An antibody Fv against ribosome-binding factor A

A proline sits midway along a loop of ribosome-binding factor A from Acidobacteriaceae, and this loop, with the helical residues beside it, forms the site for an antibody Fv. The structures here are computed, and every effect on binding is a prediction, not a measurement.

Target sequence, possibly one domain of the protein: MPEHRAREHHRNRVQDTLREEISVIIDGELSDPRIGSATCTEVTLEPGGKSGHAYIQVVGDEAEEQSTLEGLVAARGYIRSQLLMRLGVRHLPEISFHIDSSEKINARMDTLLTRMKKRSARRANSQSGAART

Starting Fv: VH: DVQLQESGPSLVKPSQTLSLTCSVTGDSVTSSYWSWIRKFPGNRLEYMGFVKSNGKTGYNPSLKSRISITRDTSKNQYYLDLNSVTTEDTATYYCANGYYDYWGQGTLVTVSA VL: DIVLTQSPATLSVTPGNSVSLSCRASQSVGESLHWYQQKSHESPRLLIKYASTRASGIPSRFSGSGSGTDFTLSINSVETEDFGMYFCQQFFIFPVTFGGGTKLEIK

This is the structural model for those sequences.
Amino acid sequence: MPEHRAREHHRNRVQDTLREEISVIIDGELSDPRIGSATCTEVTLEPGGKSGHAYIQVVGDEAEEQSTLEGLVAARGYIRSQLLMRLGVRHLPEISFHIDSSEKINARMDTLLTRMKKRSARRANSQSGAART
Amino acid sequence: DVQLQESGPSLVKPSQTLSLTCSVTGDSVTSSYWSWIRKFPGNRLEYMGFVKSNGKTGYNPSLKSRISITRDTSKNQYYLDLNSVTTEDTATYYCANGYYDYWGQGTLVTVSA
Amino acid sequence: DIVLTQSPATLSVTPGNSVSLSCRASQSVGESLHWYQQKSHESPRLLIKYASTRASGIPSRFSGSGSGTDFTLSINSVETEDFGMYFCQQFFIFPVTFGGGTKLEIK
Repeated sequence: MPEHRAREHHRNRVQDTLREEISVIIDGELSDPRIGSATCTEVTLEPGGKSGHAYIQVVGDEAEEQSTLEGLVAARGYIRSQLLMRLGVRHLPEISFHIDSSEKINARMDTLLTRMKKRSARRANSQSGAART
Repeated sequence: DVQLQESGPSLVKPSQTLSLTCSVTGDSVTSSYWSWIRKFPGNRLEYMGFVKSNGKTGYNPSLKSRISITRDTSKNQYYLDLNSVTTEDTATYYCANGYYDYWGQGTLVTVSA
Repeated sequence: DIVLTQSPATLSVTPGNSVSLSCRASQSVGESLHWYQQKSHESPRLLIKYASTRASGIPSRFSGSGSGTDFTLSINSVETEDFGMYFCQQFFIFPVTFGGGTKLEIK
């Protein structure tokens, strides 16, 4: 459906613009020390245009992630005001903030997979060695 | 407890670079924020800049072309370099943590010919 | 830059009386405002964090209130150890800025 794809491409462009502008605001324009070293990795807008979600990757542990969320919530009115101005729009969906732990989860999964491959290789070598002997 | 202590010269000539060290104990310079603030004669405080946990810095625009903040994680220290100083840079210089609940004792730096 | 205007510049008070110090921001800083005390030859001492929360070890006679652009530091029953300079600081929008200070002195 050509109209379906055009609307989807427009929404994707708006989501990418929001992601970029949110990253600029949170990483360089806010001074609250609760906000750690953070980047917006993704923005998703729900169908119907009433709400959206910003995913925030934070350097550090869970405490630094939670501290960052507290600071972003405290600044959400300002962030919304800046986004409206920078996008040049009169209306913006309500944006909620969430922690993106995908990089940390992926690194943990890679570590587990490496251990599993190492155990499987040792097991296969032991079985092969026993068969040869 | 976190402790911060400034060290460096008390007298610097105009046009030279002012270099200060903040030594930190009780916390790591790779965590949170670490700041430099100065107090001029007449009790005016000016925020100078910071270094974050990821190594990113932010500088007061009034100082951007002259200031550099760096750190040495092996010594647990962070540094202020202020280039091309004038007598207007005479102040007491403080280091502070990102939550501002720990400050160094301050070091007076006089810029004089 | 966000300008913080403190008033009065000097406040003379007899020990035992209560006082209020004002800090006004040129634009909203939410609750991202700290209050400091600085006595002669000392470092700033954090008194009130996030507009209204007393920092560790701060006596209960100190309190803070306000949000947005108007902030107040209150000192109930001023003691002789309270005389000195008081500064507000906003840390909402970079760069961080400070007020010009209020000198609290004995009447």

Residues are numbered sequentially along each chain, not by an antibody scheme. Heavy-chain and light-chain residues belong to the Fv. Each round mutates the incumbent, the best design so far, and is compared with it.

Round 1. The heavy chain takes proline in place of Asn54, which hydrogen-bonds to target Ser37, and valine in place of Gly98, which grazes target Pro33. The pair is predicted to weaken binding and is dropped. Val98 rests against Pro33, but Pro54 hardly reaches Ser37, and heavy-chain Ser53 loses its bond to that serine too. Proline's lack of a hydrogen-bond donor may contribute, though either mutation could be responsible.

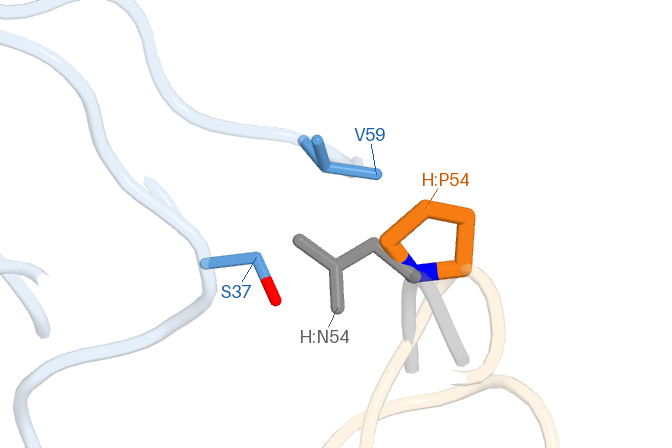
Proline in place of heavy-chain Asn54 near target Ser37 and Val59, with the old side chain gray, the new one orange and the target blue. Only one of the repeated predictions is pictured each time, with dashes for its possible hydrogen bonds; the description keeps to bonds found in a majority of the models.

Round 2. The light chain takes tyrosine in place of Ile93, which lies against target Tyr78, and valine in place of Phe94, which touches target Glu29 and makes backbone hydrogen bonds to it and Ser31. This design is predicted to bind far worse, and the incumbent stays. No reliable pose emerges, so contacts cannot explain the loss or divide the blame.

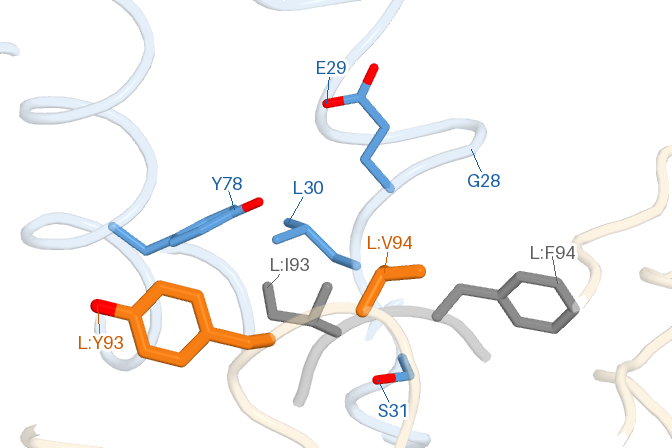
Tyrosine in place of light-chain Ile93 and valine in place of Phe94, with target Gly28 through Ser31 and Tyr78.

Round 3. Asparagine goes in place of light-chain Tyr50, which hydrogen-bonds to target Asp32 and leans on Arg34, and arginine in place of light-chain Phe94, the neighbor of target Glu29. The variant underperforms in silico and is set aside. Arg94 adds hydrogen bonds to the target backbone at Asp27 and Leu30, while Asn50 loses the Asp32 bond and only brushes Arg34. Losing the tyrosine's reach may outweigh the gains, but the two effects are not separated.

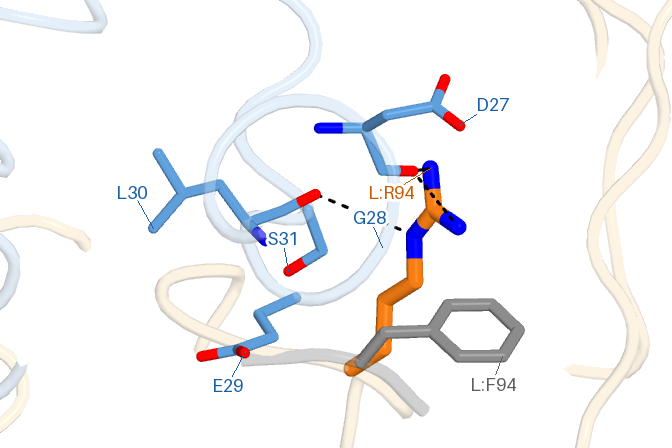
Arginine in place of light-chain Phe94, with target Asp27 through Ser31.

Round 4. Valine goes in place of heavy-chain Gly98, at the edge of target Pro33, this time alone. It is predicted to destabilize the complex severely and is discarded. There is no trustworthy pose to inspect. A branched side chain may disturb CDR-H3, although that does not explain why the pair in round 1 suffers less.

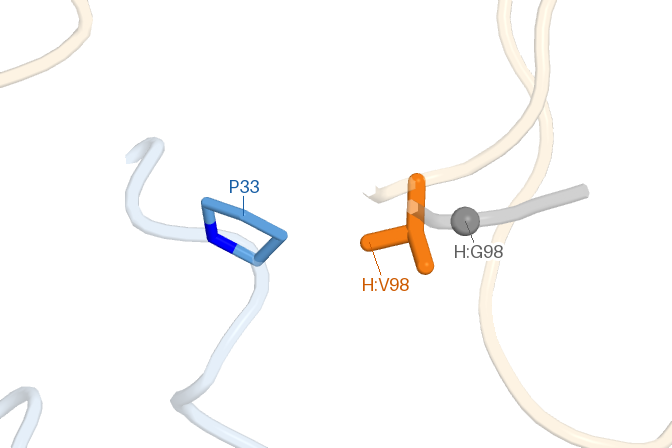
Valine in place of heavy-chain Gly98, with target Pro33.

Round 5. This round puts asparagine in place of heavy-chain Ser53, a hydrogen-bond partner of target Ser37, and valine in place of light-chain Ile93, which touches target Tyr78. Predicted binding is about the same, so neither is kept. Both contacts survive, probably because each replacement preserves the character of the original, one polar and one aliphatic.

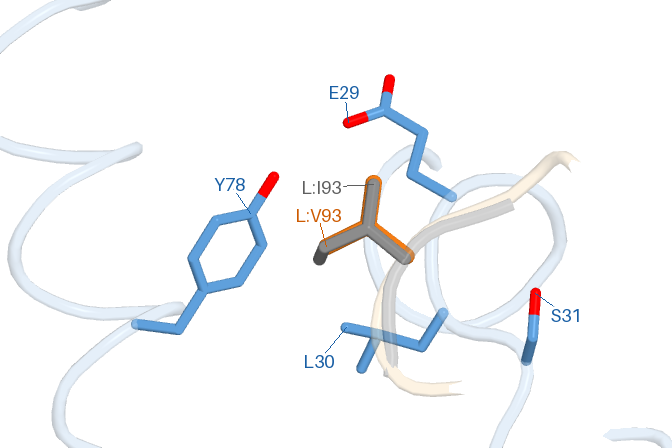
Valine in place of light-chain Ile93, with target Glu29, Leu30, Ser31 and Tyr78.

Round 6. The mutation is serine in place of heavy-chain Tyr33, whose ring lies against target Pro33. The design performs about level with the incumbent in silico and is not adopted. Ser33 makes no lasting target contact, and heavy-chain Lys52 loses its salt bridge to target Asp27. Both interactions appear dispensable in this background.

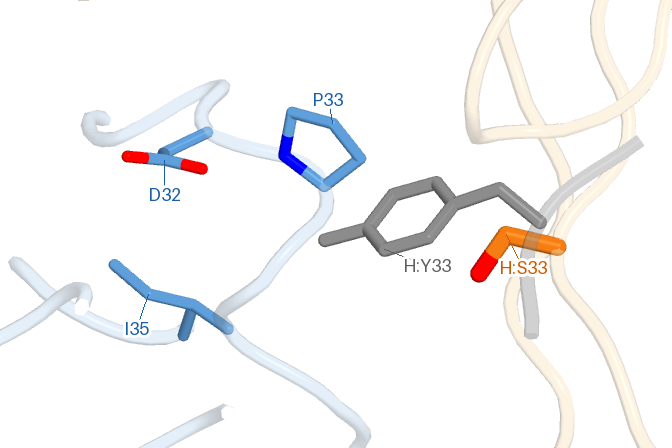
Serine in place of heavy-chain Tyr33, with target Asp32, Pro33 and Ile35.

Round 7. Phenylalanine goes in place of heavy-chain Tyr99, which contacts target Pro33, and valine in place of light-chain Phe94, which meets target Glu29 and Ser31. Together they are predicted to strengthen binding, and both enter the incumbent. Phe99 keeps a ring against the proline, and Val94 keeps the contact and backbone bond with Glu29. The backbone bond from position 94 to Ser31 disappears, and one forms from light-chain Phe91. Neither mutation can be credited alone, but Val94 being tolerated here casts suspicion on Tyr93 in round 2.

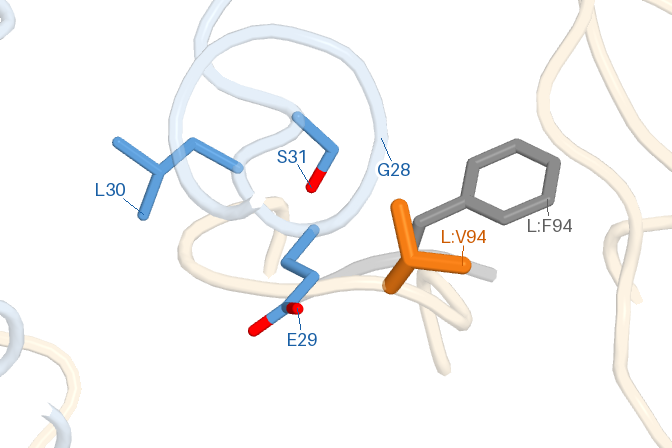
Valine in place of light-chain Phe94, with target Gly28 through Ser31.

Round 8. Asparagine in place of heavy-chain Ser53, which bonds to target Ser37, is now tried by itself. Predicted binding is essentially unchanged, and the serine stays. Asn53 makes a hydrogen bond to the same residue, suggesting that either small polar side chain serves.

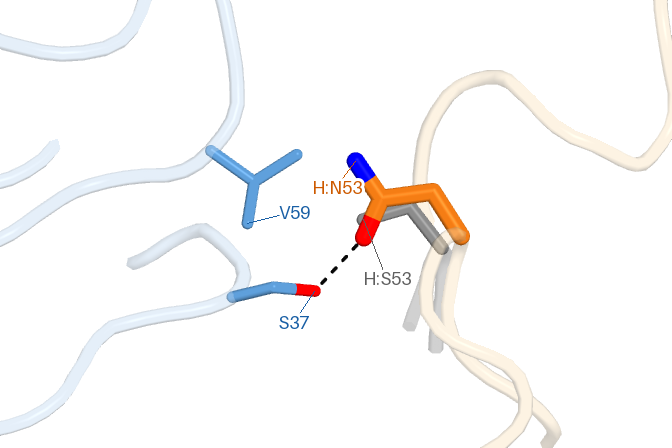
Asparagine in place of heavy-chain Ser53, with target Ser37 and Val59.

Round 9. The light chain takes leucine in place of Phe92, which sits against target Ala75 and Tyr78 and shares a backbone hydrogen bond with Ser31. The variant outperforms the incumbent in silico and replaces it. Leu92 retains all these contacts and light-chain Val94 now touches Ser31, while heavy-chain Ser53 and Asn54 lose part of their hold on target Ser37. The smaller nonpolar side chain may seat CDR-L3 more comfortably against the helix.

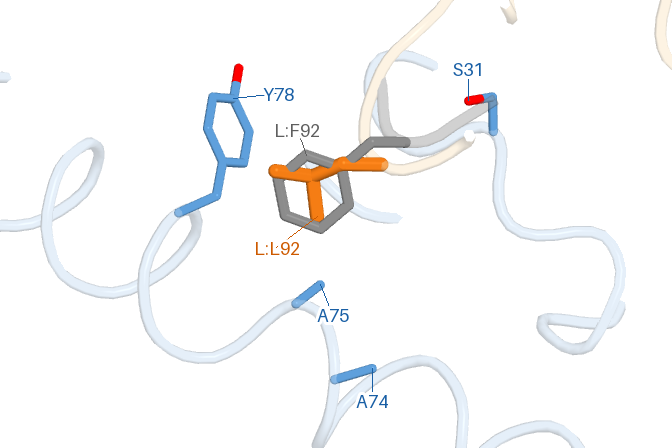
Leucine in place of light-chain Phe92, with target Ser31, Ala74, Ala75 and Tyr78.

Round 10. Arginine goes in place of heavy-chain Tyr100, which has no persistent contact with the target. The result is predicted to bind worse, so the tyrosine remains. Arg100 makes no lasting contact either, leaving the loss unexplained by the interface. The tyrosine may help support CDR-H3.

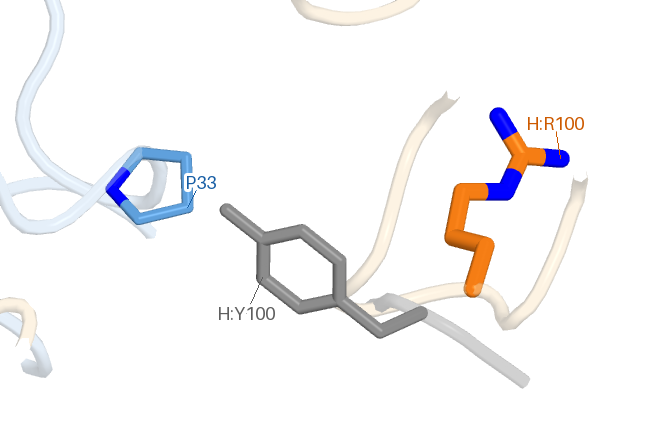
Arginine in place of heavy-chain Tyr100, with target Pro33.

Round 11. The mutation is lysine in place of light-chain Phe91, which lies against target Asp32 and makes backbone hydrogen bonds to it and Ser31. It is predicted to destabilize the complex and is not retained. Lys91 keeps both bonds but loses the packing and forms no salt bridge with the aspartate. Light-chain Leu92 also leaves target Tyr78, while the heavy chain gains contacts with target Ser31 and Ser37. The ring's broad surface seems more useful here than a positive charge.

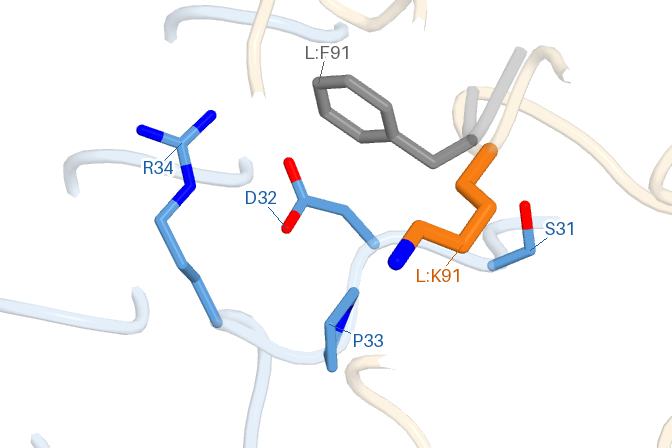
Lysine in place of light-chain Phe91, with target Ser31 through Arg34.

Round 12. Tyrosine goes in place of heavy-chain Gly98, which only skims target Pro33. Binding is predicted to weaken, and glycine stays. Yet Tyr98 contacts target Pro33 and Arg34 and hydrogen-bonds to the Arg34 backbone. Taken with the valine results, this suggests that the position needs glycine's small size or backbone freedom more than extra contacts.

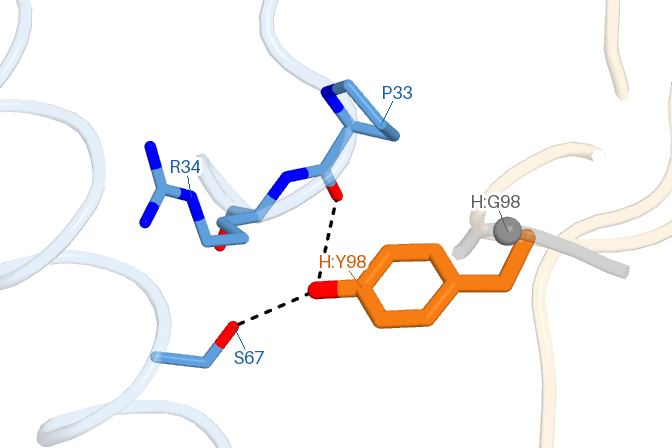
Tyrosine in place of heavy-chain Gly98, with target Pro33, Arg34 and Ser67.

Round 13. The light chain takes leucine in place of Val94, which touches target Glu29 and Ser31. The two designs perform about equally in silico, and valine is kept. Leu94 gives up packing against Glu29 but preserves the backbone bond to it and the Ser31 contact. That bond may matter more than the exact aliphatic shape.

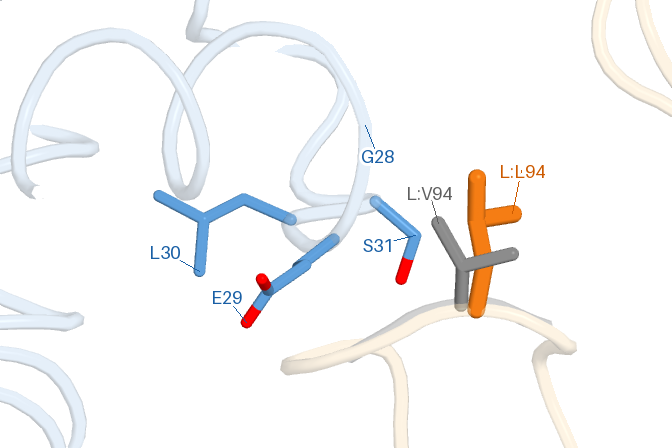
Leucine in place of light-chain Val94, with target Gly28 through Ser31.

Round 14. Leucine goes in place of light-chain Ser32, which just reaches target Ala74. This design is predicted to bind better and becomes the incumbent. Leu32 settles against the alanine, plausibly covering a nonpolar spot that serine leaves open. In the light chain, Phe91 gains contact with target Pro33 and Ile93 with Glu29, while Val94 loses its packing against Glu29 and Ser31.

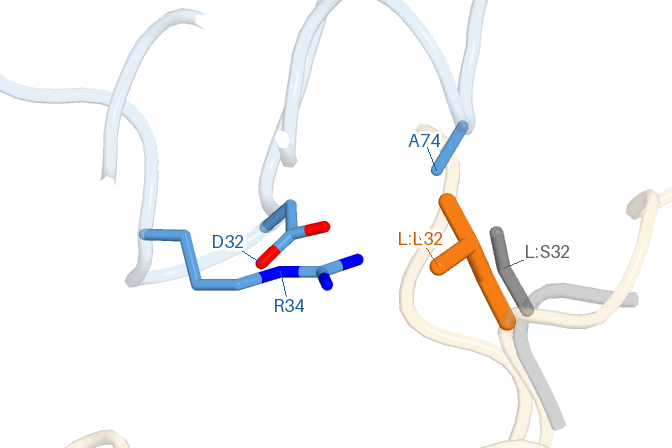
Leucine in place of light-chain Ser32, with target Asp32, Arg34 and Ala74.

The round 14 design is the best overall, carrying heavy-chain Phe99 and light-chain Leu32, Leu92 and Val94. It is predicted to bind far better than the starting Fv, with a confidently modelled interface.

Final Fv: VH: DVQLQESGPSLVKPSQTLSLTCSVTGDSVTSSYWSWIRKFPGNRLEYMGFVKSNGKTGYNPSLKSRISITRDTSKNQYYLDLNSVTTEDTATYYCANGFYDYWGQGTLVTVSA VL: DIVLTQSPATLSVTPGNSVSLSCRASQSVGELLHWYQQKSHESPRLLIKYASTRASGIPSRFSGSGSGTDFTLSINSVETEDFGMYFCQQFLIVPVTFGGGTKLEIK

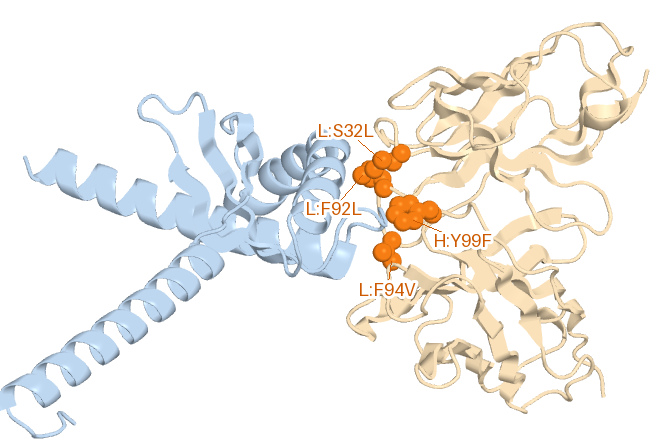
The whole final complex, with the target pale blue, the Fv pale orange and side chains that differ from the start as orange spheres.

The predictions favor a binder whose light-chain residues 91 to 94 make backbone hydrogen bonds to target Glu29, Ser31 and Asp32. They favor leucine at light-chain 32 and 92 against the helix bearing target Ala74, Ala75 and Tyr78, with modest aliphatic side chains at light-chain 93 and 94. Target Pro33 is covered by aromatic rings, including heavy-chain Phe99 and light-chain Phe91, and light-chain Tyr50 lies against target Arg34. Heavy-chain Asn54 and Lys56 supply polar contacts to target Ser37 and Asp27, though their individual worth is untested.

The predictions disfavor valine or tyrosine in place of heavy-chain Gly98, arginine at heavy-chain 100 and lysine at light-chain 91. Heavy-chain Pro54 and light-chain Asn50, Tyr93 and Arg94 are suspect, but each appears only in a pair. On this site, additional contacts alone do not ensure better predicted binding.